The target is an AsnC/Lrp ligand binding domain-containing transcription regulator from an unclassified bacterium: MNVAFLLLTLDGNTPAQVAREARNLPGVSEVYATLGPYDVVVVARTELSRDIPALADRLRKIHGVAQVVTCVAV

The starting antibody Fv, numbered sequentially along each chain, is: VH: EVQLVESGGGLVKPGGSLKLSCAASGFTFSNYYMSWVRQTPEKRLEWVAMISARRGYTYYPDSVKGRFTISRDNAKNTLYLQMSSLRSEDTAMYYCARHSRNLALAYWGQGTLVTVSA VL: DIQMTQSPASQSASLGESVTITCLASQTIELELAWYQQKPGKSPQLLIYAASILQDGVPSRFSGSGSGTKFSFKISSLQAEDFVSYYCQQSDSFPFTFGGGTKLEIK

Modelled complex:
């Protein structure tokens, strides 16, 4: 099981709307709207390590997501 | 304690300009979304601008877009609202407010009055 | 734009009674609704966020419920300081919008 934290910044959408879409993506276990330098944090749990960058690409396609930074748990 | 203190309100003629300031203290200013909200003489509340935390993305309703500019100076812990092309319907008490969870406005300043009158 | 229809605009009640105020959203906002109290001459104060979660320091006689498009705000066992104005607000979609307010008056 691979664990990663995907940190999102938003331009043009609310954290609630982005979180709603993100929760529907495969590999997403938790989604938090956050205060601070990022607007949404996604916790991913996947069986394959390649599914983490695939999820990051899907998150970038959500309307209003400006950046996705991936932190893989070690 | 969280404090927000607005200033810069006053009387201005239609078509004029005014810049509001909000001094923030008691929290890490750069971590929070901030908004301006106005209350009309009829007591209606209207959100007029929001700026995101460190990246500073800005958001406006159509009623003020192109006329109002929200900005922040994180080094000075200060939020601004530059208003131009003012109209009589812009007459209101203007509040500075800090967003919290679910973008609810958990802390508000005391407000600064803007009157737009010929 | 999401229109928030708040009712009633005014309500009379007696000390110790309960009152309910409603907000209807013109489209779903899921749980992204807040309730504010405003005393005369003061700025609004957050009571409830996420439709039902009390802000820290808010007395338990205040409660909120609902999801989607229909939301209720209830004050149980009314105290003298509760006879002021109340507003709902959605934060799901830009532009953020407020209900028209409810003024609560003592009978």
């Amino acid at each position: 099981m691979n664990v990663a934290f995907l940190l999102l910044t938003l331009d043009g959408n609310t954290p609630a709307q982005v979180a709603r879409e993100a929760r529907n993506l495969p590999g997403v276990s938790e989604v938090y709207a956050t205060l601070g330098p990022y607007d949404v944090v996604v916790v991913a749990r996947t069986e394959l390590s390649r599914d983490i960058p695939a999820l990051a690409d899907r998150l970038r396609k959500i309307h209003g997501v400006a950046q996705v930074v991936t932190c893989v748990a070690v | 304690e969280v404090q927000l203190v607005e200033s810069g309100g006053g009387l201005v003629k239609p078509g004029g300009s005014l810049k509001l300031s909000c001094a923030a203290s008691g929290f890490t200013f750069s971590n929070y979304y901030m908004s301006w909200v106005r209350q009309t003489p009829e007591k209606r509340l209207e959100w007029v601008a929001m700026i995101s935390a460190r990246r500073g993305y800005t958001y406006y309703p159509d009623s003020v877009k192109g006329r109002f500019t929200i900005s922040r100076d994180n080094a000075k812990n200060t939020l601004y609202l530059q208003m131009s092309s003012l109209r009589s319907e812009d007459t209101a008490m203007y509040y500075c407010a800090r967003h919290s969870r679910n973008l609810a406005l958990a802390y508000w300043g005391q407000g600064t009055l803007v009157t737009v009158s010929a | 734009d999401i229109q928030m229809t708040q009712s009633p605009a005014s309500q009379s009640a007696s000390l110790g009674e309960s009152v309910t105020i409603t907000c209807l959203a013109s489209q779903t906002i899921e749980l992204e609704l807040a309730w504010y109290q405003q005393k005369p001459g003061k700025s609004p104060q957050l009571l409830i966020y996420a439709a039902s979660i009390l802000q820290d320091g808010v007395p338990s006689r205040f409660s909120g419920s609902g999801s989607g498009t229909k939301f209720s705000f209830k004050i149980s066992s009314l105290q003298a300081e509760d006879f002021v104005s109340y507003y709902c607000q959605q934060s799901d979609s830009f532009p953020f919008t407020f209900g028209g307010g409810t003024k609560l008056e003592i009978k």

In the starting model, VH meets the target around Thr9 to Gly12 and Leu35 to Asp39. VL covers target Asn13, Thr14 and the helix carrying Ala16, Gln17 and Arg20. All structures and binding effects here are computed, not measured.

The first step, VL Ser91Tyr in CDR-L3, is predicted to diminish binding sharply. Serine only grazes target Thr14, and with tyrosine the complex cannot be modelled reliably. The ring may be hard to accommodate in this setting.

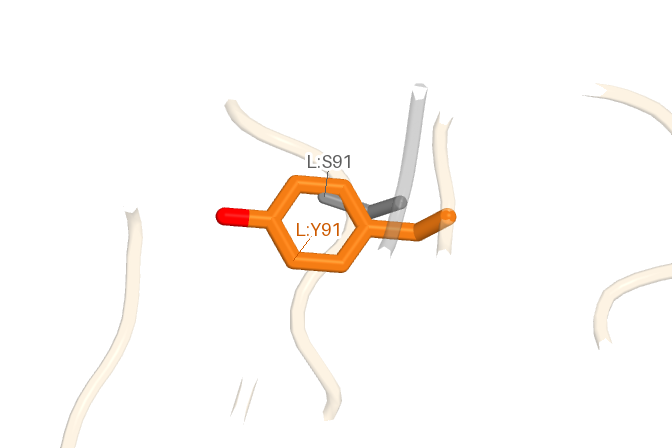
VL Ser91Tyr, with no target residue near enough to draw; close-ups show old side chains in gray, new ones in orange and target residues in blue. Each close-up shows one of several predicted models, with close polar atoms joined by dashes; the text counts only contacts that most of the models share.

VL Phe96Thr, in the same loop, leaves predicted binding about unchanged. The ring's packing against target Thr14 disappears, but VH Leu103 moves onto that residue and may compensate. The starting design stays.

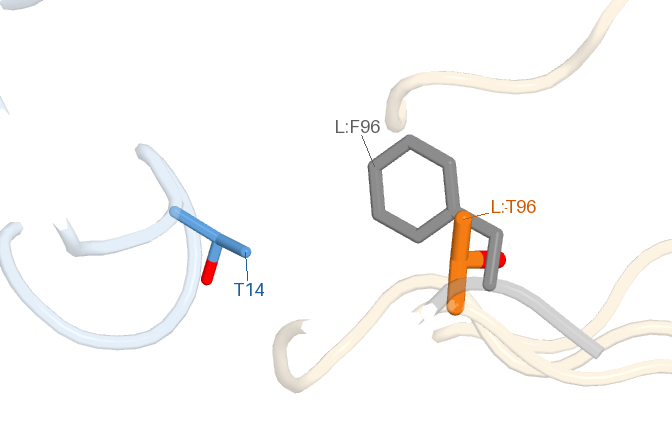
VL Phe96Thr beside target Thr14.

VL Phe96Ile is predicted to boost binding and becomes the current lead. Isoleucine also makes no lasting target contact, and VH Leu103 again covers Thr14, so the contacts do not explain its advantage over threonine.

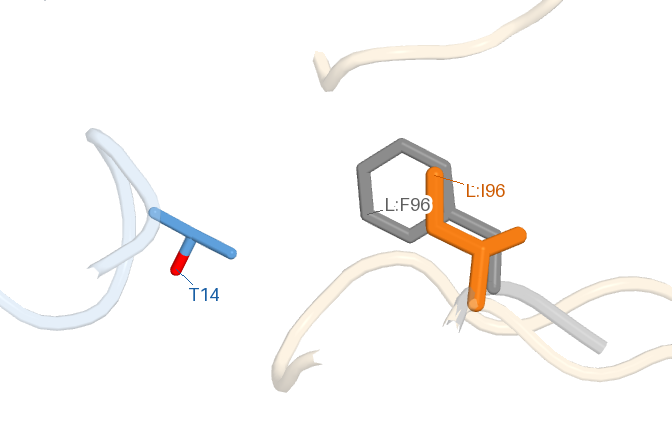
VL Phe96Ile beside target Thr14.

With VH Tyr33Leu in CDR-H1, the design is predicted to bind more weakly. Tyrosine lies against target Asp39 and hydrogen-bonds to it, whereas leucine, shorter and without a hydroxyl, does neither. That loss probably matters, although hydrogen bonds elsewhere also rearrange.

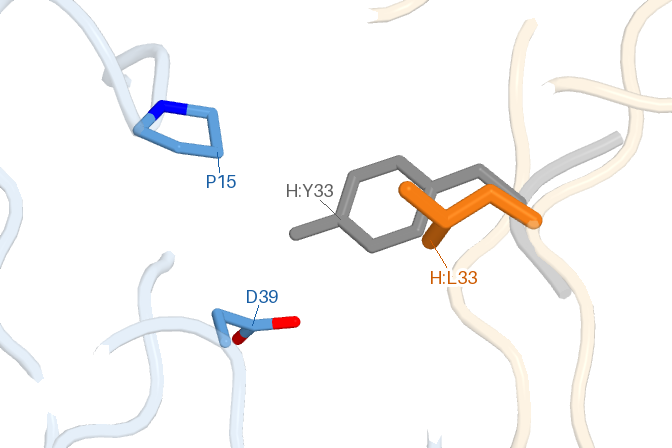
VH Tyr33Leu with target Pro15 and Asp39.

The next step, VH Tyr59Arg in CDR-H2, is predicted to diminish binding. Arginine keeps the hydrogen bond to the target's Gly12 backbone but gives up the packing on Asp11 and Gly12. A flat ring seems to cover this loop better than a flexible, charged chain.

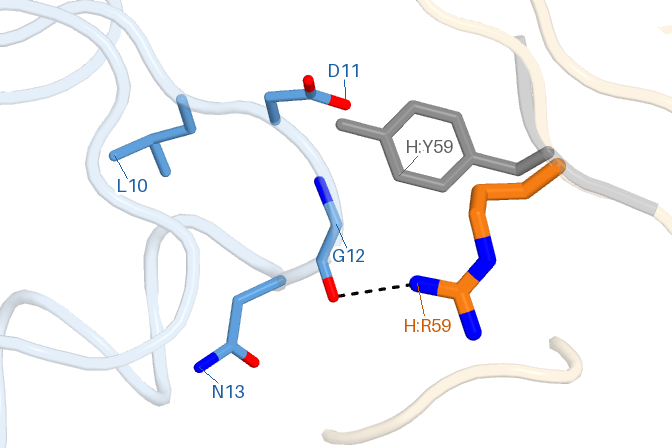
VH Tyr59Arg with target Leu10, Asp11, Gly12 and Asn13.

Together, VH Asn31Phe, Tyr57Thr and Leu103Ile are predicted to diminish binding greatly. In the current lead, VH Asn31 pairs backbones with target Gly36, VH Tyr57 rests on Leu10, Asp11 and Ala66, and VH Leu103 covers Thr14 and Pro15. The variant has no dependable docked arrangement, and the blame cannot be divided among the replacements.

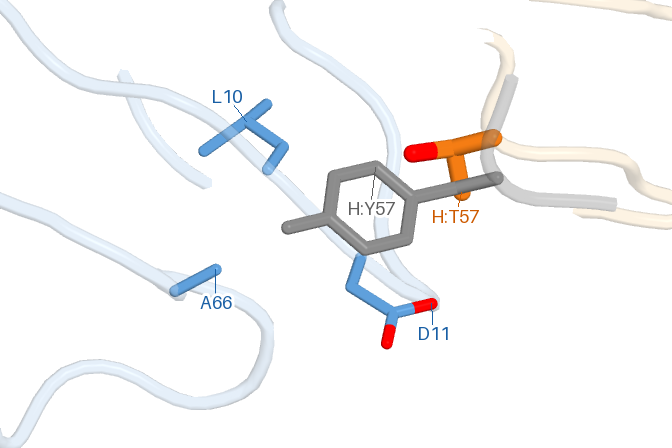
VH Tyr57Thr with target Leu10, Asp11 and Ala66.

VL Glu32Val, in CDR-L1, is predicted to bind more tightly and becomes the current lead. Glutamate sits against target Ala16, which valine only brushes, and the antibody shifts its position. VH Asn31 and Tyr32 release target Gly36 and Leu35, while VH Tyr33 settles onto Asp11 and Gly12, hydrogen-bonding to the Gly12 backbone. Removing a charge beside a nonpolar alanine may help, as may the new seating.

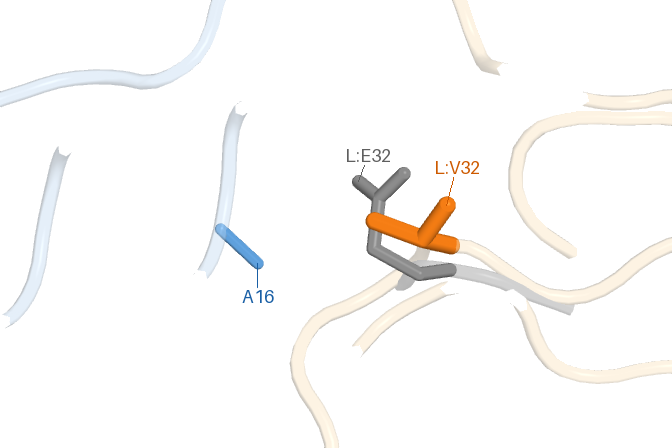
VL Glu32Val near target Ala16, with the old binder laid onto the new pose.

VH Tyr57Phe is predicted to bind far more weakly. This CDR-H2 tyrosine now leans on target His63, and without its hydroxyl the model finds no convincing placement. Tyrosine makes no identified hydrogen bond to the target here, so the contacts leave the drop unexplained.

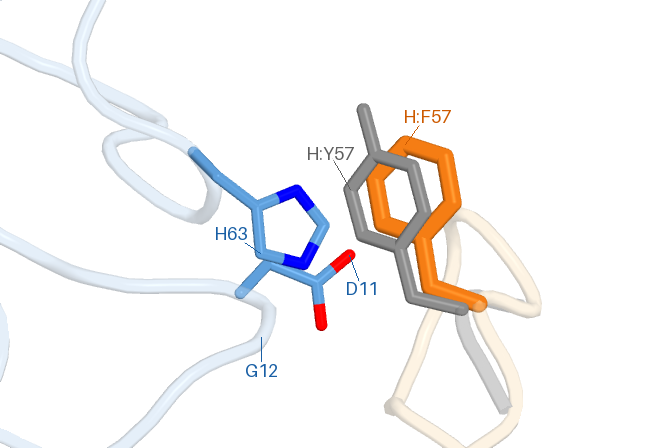
VH Tyr57Phe laid onto the earlier pose, with target Asp11, Gly12 and His63.

VL Asp92Trp is also predicted to diminish binding steeply, leaving the docking uncertain. The CDR-L3 aspartate forms a salt bridge with target Arg20, touches Ala16, and hydrogen-bonds through its own backbone to Thr14 and Arg20. Tryptophan removes the complementary charge and probably crowds the helix.

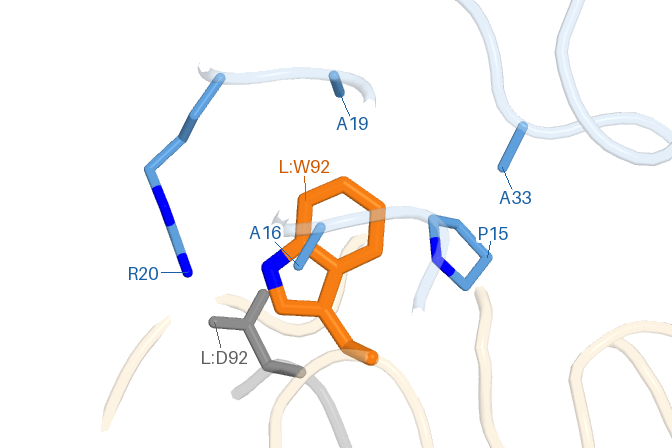
VL Asp92Trp with target Pro15, Ala16, Ala19, Arg20 and Ala33.

Combining VH Ser52Leu with VL Asp92Asn and Phe94Gly gives a design predicted to bind much more weakly, with no trustworthy model of the complex. Leucine cannot reproduce serine's hydrogen bond to target Asp11, asparagine lacks the charge that pairs with Arg20, and glycine has no ring to lay over Asn13 and Thr14. Any of these could contribute.

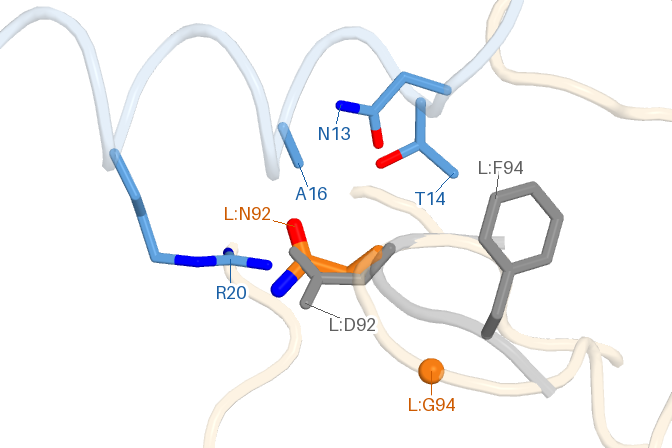
VL Asp92Asn and Phe94Gly laid onto the earlier pose, with target Asn13, Thr14, Ala16 and Arg20.

VH Ser52His, VH Asn102Leu and VL Ser93Tyr are jointly predicted to diminish binding severely. The original residues respectively hydrogen-bond to target Asp11, lie against Leu35 and hydrogen-bond to Arg20. Both serines give way to bulky rings, but the resulting placement is too uncertain to locate the trouble.

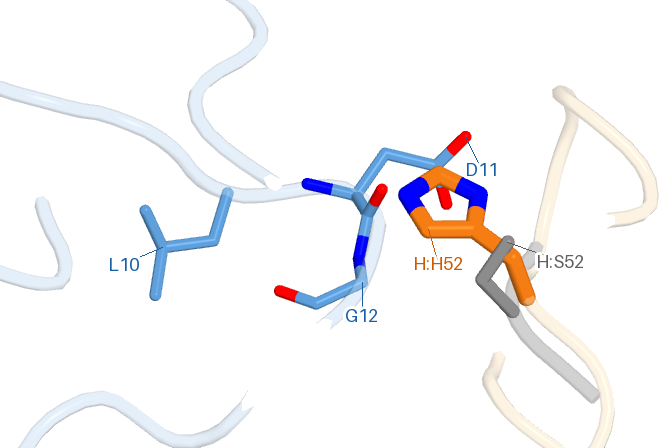
VH Ser52His laid onto the earlier pose, with target Leu10, Asp11 and Gly12.

On its own, VH Ser52Asp is predicted to bind far more weakly, again without a reliable arrangement. Serine's small hydroxyl can donate a hydrogen bond to target Asp11. An aspartate would bring two negative charges together, so repulsion is a likely cause.

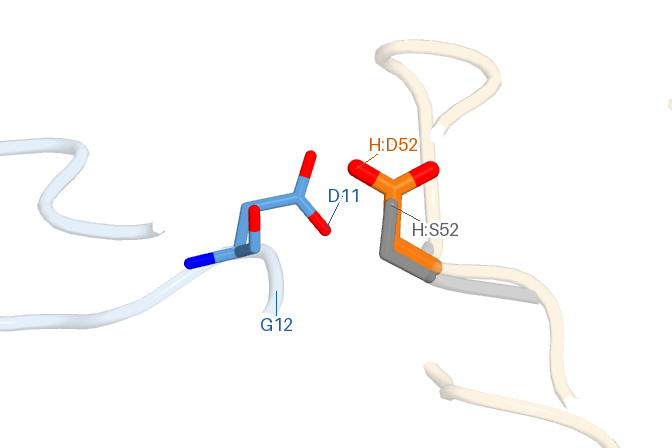
VH Ser52Asp laid onto the earlier pose, with target Asp11 and Gly12.

VL Ile96Phe, restoring the original residue, is predicted to boost binding and becomes the current lead. The ring reaches target Thr14, which isoleucine does not. VH Arg55 also gains a salt bridge with target Asp11 and hydrogen bonds to the Asp11 and Gly64 backbones, while VL Asp92 loses its backbone bond to Arg20. The preference at VL 96 has reversed, presumably because VL Val32 and the shifted seating alter its surroundings.

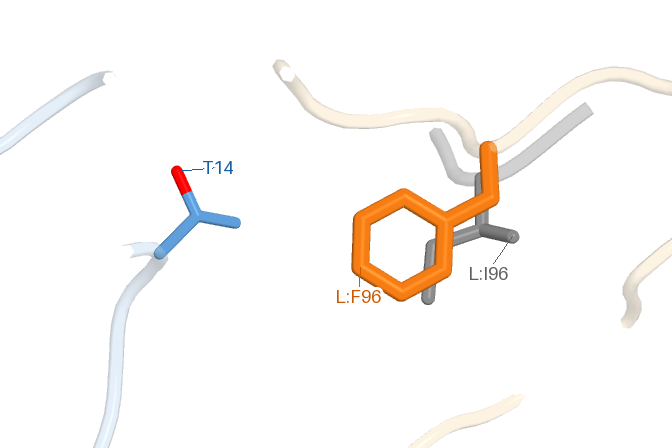
VL Ile96Phe beside target Thr14.

With VH Ser100Leu, VL Gln55Met and VL Ser91Tyr, the design is predicted to bind more tightly, and the current lead takes all three. In CDR-H3, leucine makes a hydrophobic contact with target Leu35 that serine lacks. VH Leu103 moves from target Thr14 to join it, and VH Asn102 turns from Leu35 to Pro15. VL 55 stays out of steady contact, and VL Tyr91 merely skims Thr14. The nonpolar cluster is a plausible explanation, though no replacement is isolated. The tyrosine that fared badly in the first step is tolerated in this context.

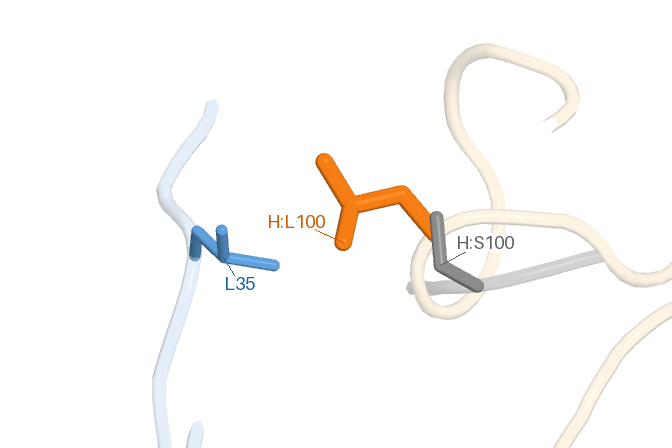
VH Ser100Leu beside target Leu35.

VH Ser52Thr, VH Ala53Ser and VL Glu30Tyr together are predicted to diminish binding greatly. Threonine keeps the hydrogen bond to target Asp11 and the new serine adds another, yet VH Arg55 loses its bonds to Asp11 and Gly64. VL Tyr30 lies against target Arg20, in place of glutamate's salt bridge with Arg23. The lost charge pairs may outweigh the added contacts.

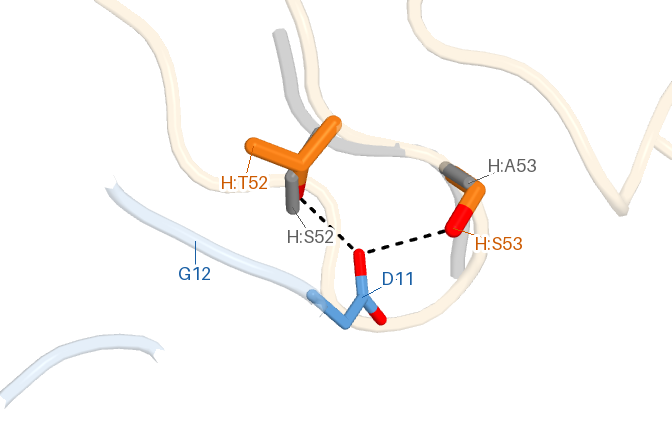
VH Ser52Thr and Ala53Ser with target Asp11 and Gly12.

The best design overall carries VH Ser100Leu and VL Glu32Val, Gln55Met and Ser91Tyr, and is predicted to bind far more tightly than the start: VH: EVQLVESGGGLVKPGGSLKLSCAASGFTFSNYYMSWVRQTPEKRLEWVAMISARRGYTYYPDSVKGRFTISRDNAKNTLYLQMSSLRSEDTAMYYCARHLRNLALAYWGQGTLVTVSA VL: DIQMTQSPASQSASLGESVTITCLASQTIELVLAWYQQKPGKSPQLLIYAASILMDGVPSRFSGSGSGTKFSFKISSLQAEDFVSYYCQQYDSFPFTFGGGTKLEIK

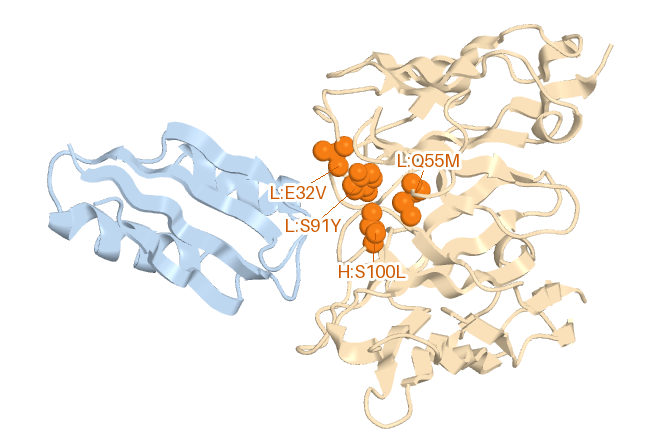
The final complex, with the target pale blue, the binder pale orange and side chains that differ from the start as orange spheres.

The predictions favor a binder that surrounds target Asp11 with hydrogen-bond donors, including a small serine at VH 52 and an arginine at VH 55, and covers the loop around Gly12 with tyrosines at VH 33, 57 and 59. In the final model, leucines at VH 100 and 103 meet target Leu35, phenylalanines at VL 94 and 96 meet Thr14, and an uncharged valine at VL 32 meets Ala16. Charges pair off, with VL Asp92 at target Arg20, VL Glu30 at Arg23 and VH Arg101 at Asp39.

The predictions argue against an acid at VH 52, a bulky neutral residue at VL 92 and replacing those three tyrosines, and probably against enlarging VH Ser52. Preferences at VL 91 and 96 depend on the rest of the design and deserve retesting whenever it changes.